Engineer: The target is a NIPSNAP domain-containing protein from Paenibacillus.

Target sequence: MNKVFVEYRIDGEAREDYLQFMQSMGEGARFELYEGTDQPNLFVELWSGLDKEGYLRLKEERLNEETGPWAKLNGMVSGGKDKVHIWHFQKVR

Starting minibinder sequence: GEYTLLDYRVEKTDDETTFFVALQDEDEDDDTFYIMRVEFDEDGNVDFDNKEAYSLYFYNDATNELVLISDKALAEELLDKALALAQ

Analyst: All structures and binding effects here are computed, and only experiments could confirm them.

Engineer: What happens with Lys51Ile + Asp61Ala in the binder?

Analyst: Loop residue Lys51 lies against target Gln39 and hydrogen-bonds through its backbone to target Arg9, while Asp61 only grazes target Met1 and Lys3. The variant ranks worse. Ile51 keeps the backbone bond but shifts its side-chain contact to Arg9, and Ala61 meets Met1. Elsewhere, binder Asp7 loses its bond to target Gln90 and binder Phe20 leaves target Phe89. Those losses may matter, but neither mutation can be singled out.

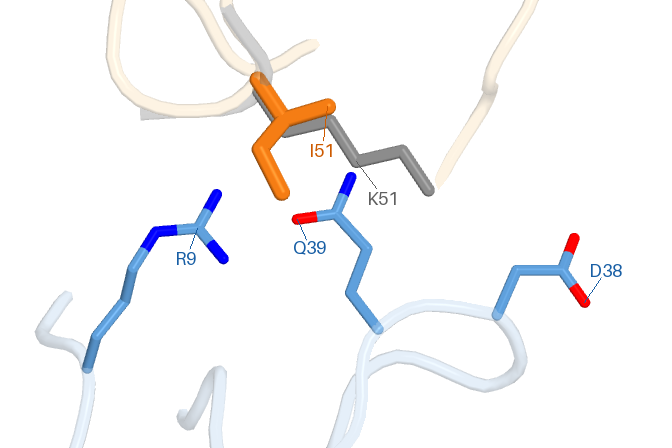
Lys51Ile near target Arg9, Asp38 and Gln39, with the old side chain gray, the new one orange and target residues blue. These views use one predicted model apiece and draw its polar contacts as dashes; the discussion ignores those that don't recur across predictions.

Engineer: And Val21Met + Leu68Trp?

Analyst: Val21, in the binder's second strand, skims target Phe89. Leu68, in the fifth, rests against target Gly36, Gln39 and Leu42. The calculation disfavors this pair. Met21 stays peripheral, Trp68 gives up Gly36, and binder Phe20 again loses Phe89. Tryptophan may be too bulky beside the target loop, though it is not tested alone.

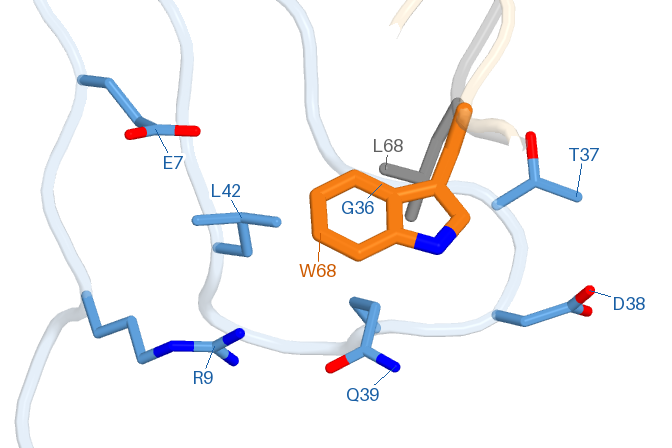
Leu68Trp with target residues including Gly36, Gln39 and Leu42.

Engineer: What about Val21Ala, trimming that side chain at the edge of target Phe89?

Analyst: The ranking hardly moves, so the starting design remains the baseline. Ala21 is just as marginal a neighbor of Phe89, which suggests this side chain contributes little.

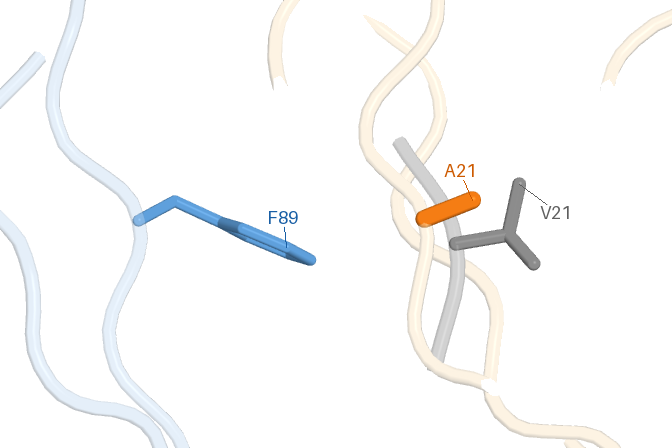
Val21Ala beside target Phe89.

Engineer: How does Leu66Gly fare?

Analyst: Leu66 extends from the binder's fifth strand onto target Tyr34 and Val44. Without it, the design ranks far worse. Glycine scarcely reaches Tyr34, and the more distant Asp7 and Phe20 contacts lost in the first variant disappear too. Removing the side chain probably leaves a hydrophobic patch uncovered, and glycine's flexibility may also loosen the strand.

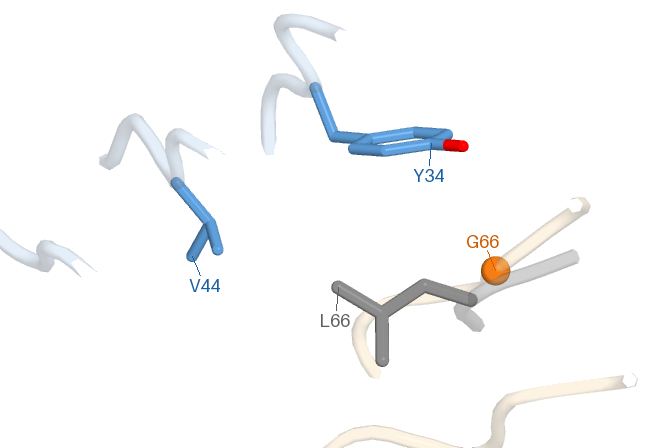
Leu66Gly opposite target Tyr34 and Val44.

Engineer: What does Arg9Gln + Asp61Glu do?

Analyst: The binder's Arg9, in its first strand, only brushes target His88 and Phe89, and Asp61 makes its faint contact with target Met1 and Lys3. This variant is favored by the calculation and becomes the baseline. Gln9 lies against target Trp87 and hydrogen-bonds to target Tyr55 and the His88 backbone, while the longer Glu61 reaches Met1. A shorter, uncharged side chain may settle more easily at position 9, but the gain belongs to the pair.

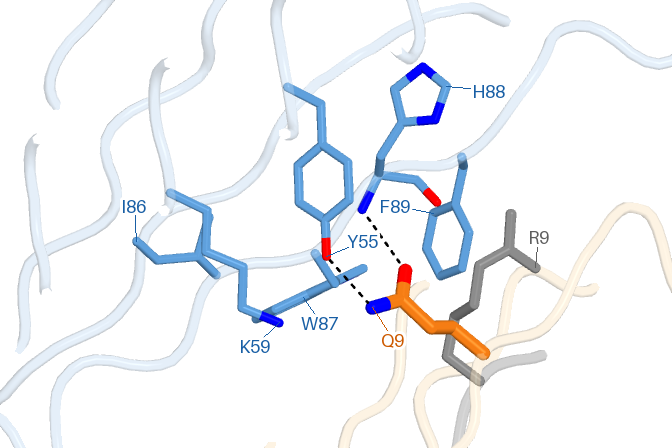
Arg9Gln among target Tyr55, Trp87, His88 and Phe89.

Engineer: From there, what about Glu39Arg + Leu66Ile?

Analyst: Glu39, in the binder's third strand, hydrogen-bonds to target His85, and Leu66 covers target Tyr34 and Val44. The result ranks worse. Arg39 loses the bond and brings positive charge close to target Lys83. Ile66 keeps Tyr34 but exchanges Val44 for target Phe5. Charge repulsion, the altered shape or both could be responsible.

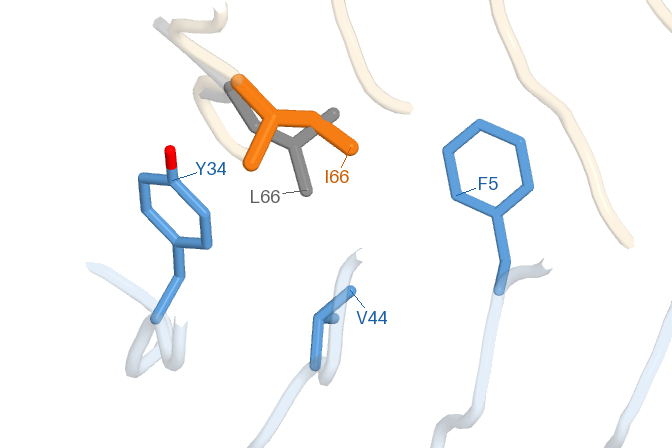
Leu66Ile with target Phe5, Tyr34 and Val44.

Engineer: And Ser55Arg + Tyr59Trp?

Analyst: Both sit in the binder's fourth strand. Ser55 hydrogen-bonds to target Glu7, and Tyr59 leans on target Lys3 and Leu46. The calculation strongly disfavors the combination. Trp59 keeps the same neighbors. Arg55 forms a salt bridge with Glu7 and touches target Leu42, but also approaches the positive charge of target Arg9, which loses its backbone bond from binder Lys51. Crowding and repulsion plausibly outweigh the new bridge.

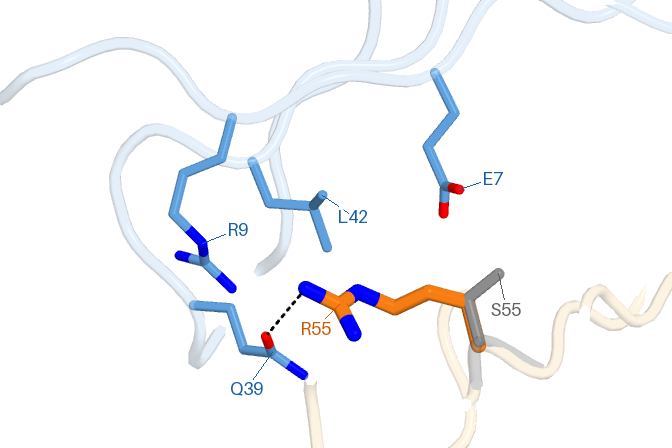
Ser55Arg amid target Glu7, Arg9, Gln39 and Leu42.

Engineer: Does Asp14Glu change anything?

Analyst: Asp14 sits in a binder loop with no lasting hold on the target. The variant ranks about level with the baseline and is not kept. Glu14 finds no steady partner either, as might be expected of a conservative swap away from the interface.

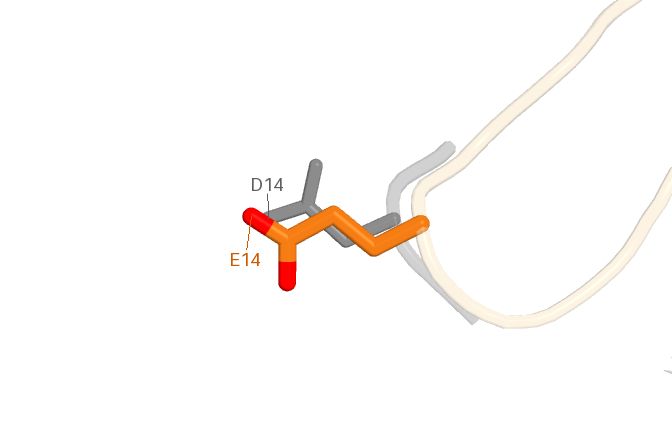
Asp14Glu, with no target residue near enough to be drawn.

Engineer: How about Tyr57Phe?

Analyst: Tyr57, in the binder's fourth strand, lays its ring against target Glu7 and Val44 and hydrogen-bonds to Glu7. Phenylalanine ranks far worse. The ring keeps its contacts, but the bond vanishes with the hydroxyl. The likely lesson is that covering a carboxylate is costly unless the covering group also gives it a hydrogen-bond partner.

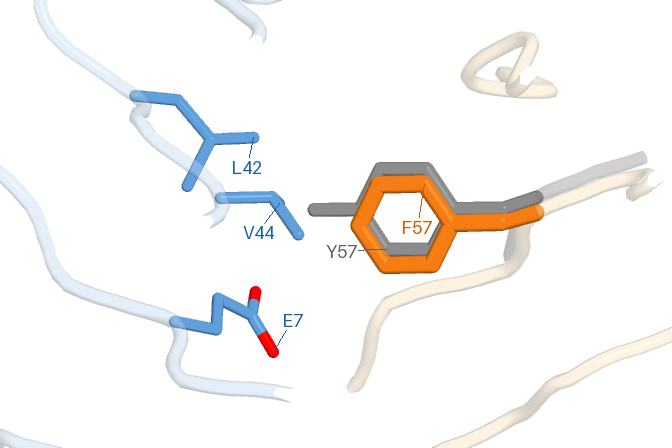
Tyr57Phe next to target Glu7, Leu42 and Val44.

Engineer: What comes of Glu39Gln + Tyr59Trp?

Analyst: In the baseline, Glu39 bonds to target His85, and Tyr59 touches target Lys3 and Leu46. The calculation has no real preference, so the baseline stands. Gln39 retains only slight contact with His85, while Trp59 spreads onto target Met1 and Phe5 as well. A loss and a gain may cancel, or both may be small. Tolerance of Trp59 here points toward Arg55 as the trouble in the earlier pairing.

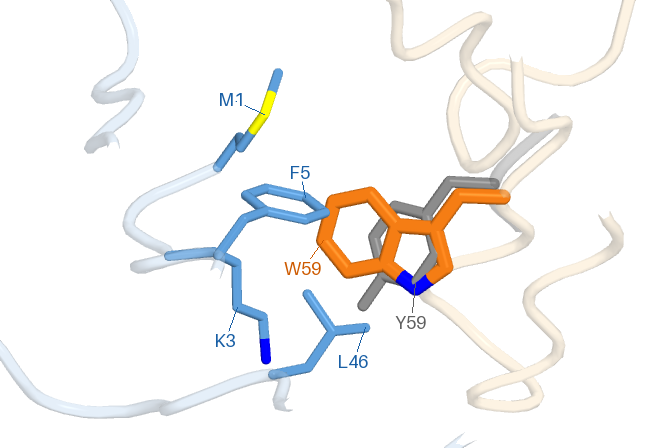
Tyr59Trp with target Met1, Lys3, Phe5 and Leu46.

Engineer: And Phe20Asp + Ala22Arg?

Analyst: These lie along the binder's second strand, Phe20 against target Trp87 and Phe89, and Ala22 against Phe89. The pair is disfavored. Asp20 retains only Trp87. Arg22 reaches both rings and bonds to the target's Gln90 backbone, but binder Asp7 loses its own hold on Phe89 and Gln90, and binder Gln9 loses target Tyr55. Despite new salt bridges to target Lys83, charged groups probably suit this aromatic surface poorly.

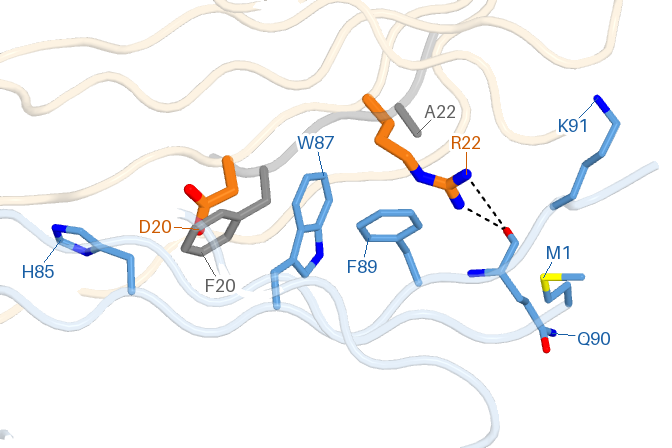
Phe20Asp + Ala22Arg near target His85, Trp87, Phe89 and Gln90.

Engineer: What about Gln9Leu + Val21Phe?

Analyst: Gln9 touches target Trp87 and bonds to target Tyr55 and His88, while Val21 remains at the fringe of target Phe89. The ranking is essentially unchanged, and neither mutation is kept. Leu9 preserves the Trp87 contact without the bonds, and Phe21 stays peripheral. Those hydrogen bonds therefore look dispensable, and an uncharged side chain against Trp87 may be enough.

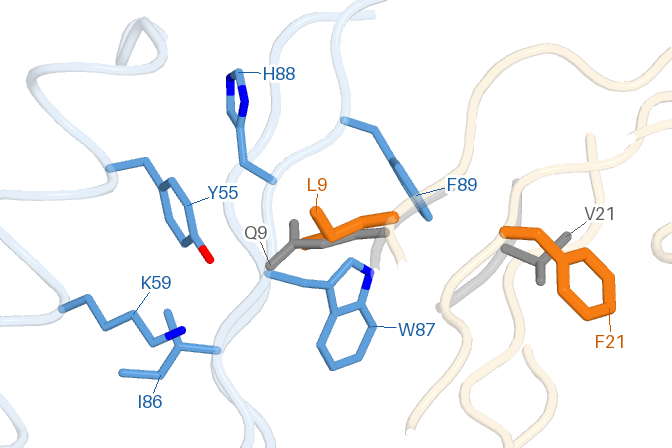
Gln9Leu + Val21Phe with target Tyr55, Trp87, His88 and Phe89.

Engineer: How does Phe20Tyr compare?

Analyst: The baseline's Phe20 sits against target Trp87 and Phe89. Tyrosine ranks better and is carried forward. It keeps both aromatic neighbors and adds target His85, which Phe20 touched in the starting design. No new hydrogen bond appears, so the benefit may come from fuller coverage, with a polar tip that suits the neighboring histidine.

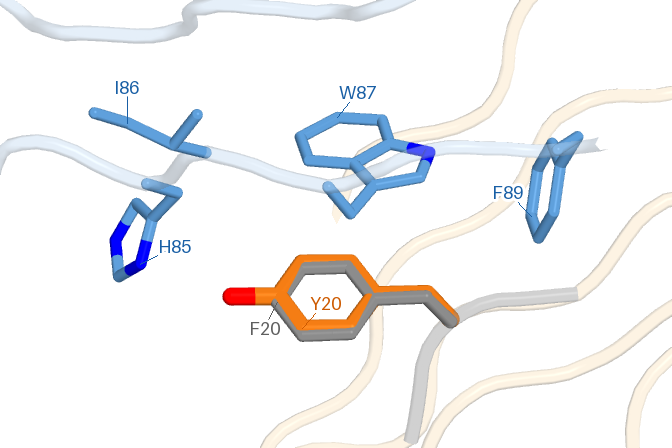
Phe20Tyr against target His85, Trp87 and Phe89.

Engineer: With Tyr20 in place, what does Ala22Met do?

Analyst: Ala22 offers its methyl group to target Phe89. The change makes little difference to the ranking and is left out. Met22 keeps Phe89 and reaches target Met1, but binder Ile35 loses Met1, so one contact may simply replace another.

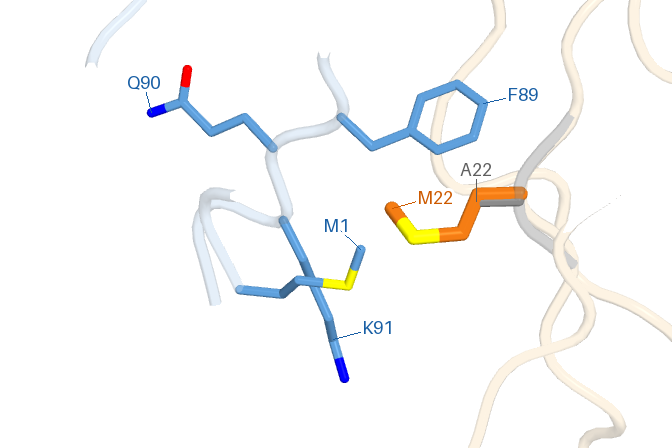
Ala22Met near target Met1, Phe89, Gln90 and Lys91.

Engineer: And Glu65Arg?

Analyst: Glu65, in the binder's fifth strand, has only glancing contact with target Tyr34. The calculation rates the two versions about equally, leaving the baseline as it is. Arg65 is similarly detached, which probably explains why even a charge reversal matters so little.

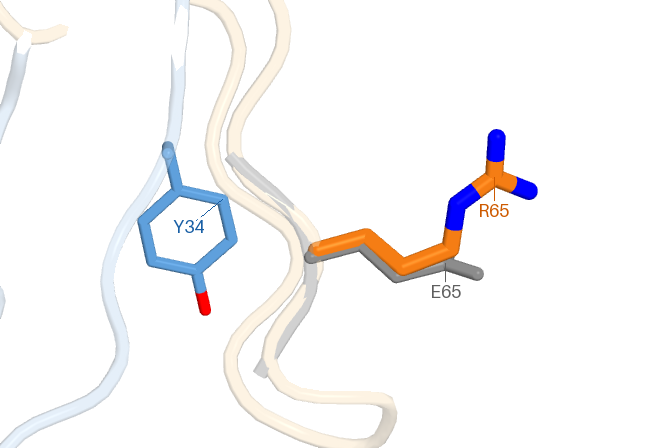
Glu65Arg beside target Tyr34.

Engineer: What happens with Leu66Met + Leu68Ile?

Analyst: Leu66 covers target Tyr34 and Val44, and Leu68 meets target Gly36, Gln39 and Leu42. This variant is heavily disfavored. Met66 keeps the same partners, while Ile68 trades Gln39 for target Glu35. Binder Tyr20, Lys51 and Tyr57 also lose close contact with target His85, Gln39 and Glu7, respectively. The new shapes may shift how the whole sheet sits, though neither mutation is isolated.

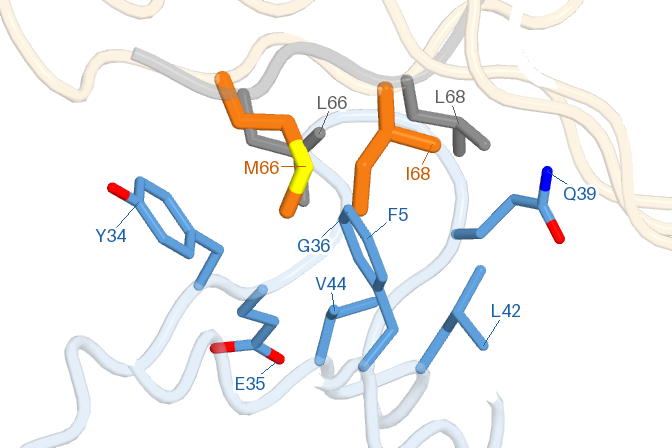
Leu66Met + Leu68Ile with target Tyr34, Glu35, Gly36, Gln39, Leu42 and Val44.

Engineer: Which design comes out best overall?

Analyst: The one carrying Arg9Gln + Asp61Glu + Phe20Tyr. It ranks far better than the start, and its interface is predicted with confidence.

Final sequence: GEYTLLDYQVEKTDDETTFYVALQDEDEDDDTFYIMRVEFDEDGNVDFDNKEAYSLYFYNEATNELVLISDKALAEELLDKALALAQ

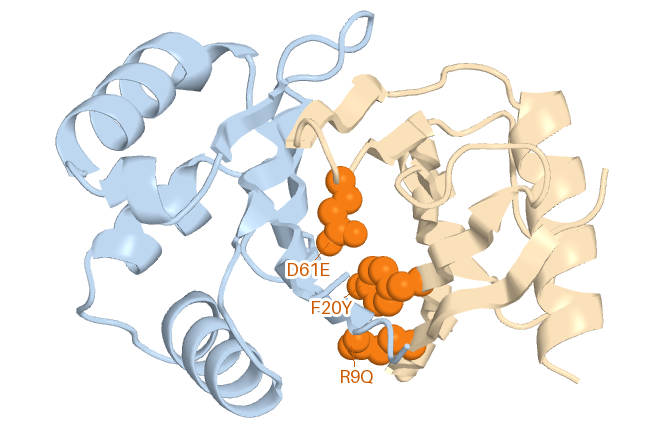
The final complex, with the target pale blue, the binder pale orange and side chains that differ from the start as orange spheres.

Engineer: So what does this target want from a binder?

Analyst: The predictions favor a sheet that covers the target's hydrophobic strand residues while satisfying the polar groups among them. The clearest requirements are tyrosine at binder position 57, bonding to target Glu7, and a hydrophobic side chain at 66, over target Tyr34 and Val44. Leucine does best at both 66 and 68, although most alternatives come in pairs. Binder Ser55 and Arg37 also attend to Glu7.

Over target His85, Trp87 and Phe89, the calculation prefers tyrosine at binder position 20, alongside Ile35, with uncharged glutamine or leucine at 9 against Trp87. Near target Met1, the best design has an aromatic ring at 59 and glutamate at 61. Binder positions 14, 21 and 65 appear permissive, and 22 accepts alanine or methionine.

The predictions argue against stripping the hydroxyl from 57 or the side chain from 66. Less certainly, they discourage charges at 20 and 22 together, a bulky ring at 68, and arginine at 39 or 55, where it approaches the target's own positive charges.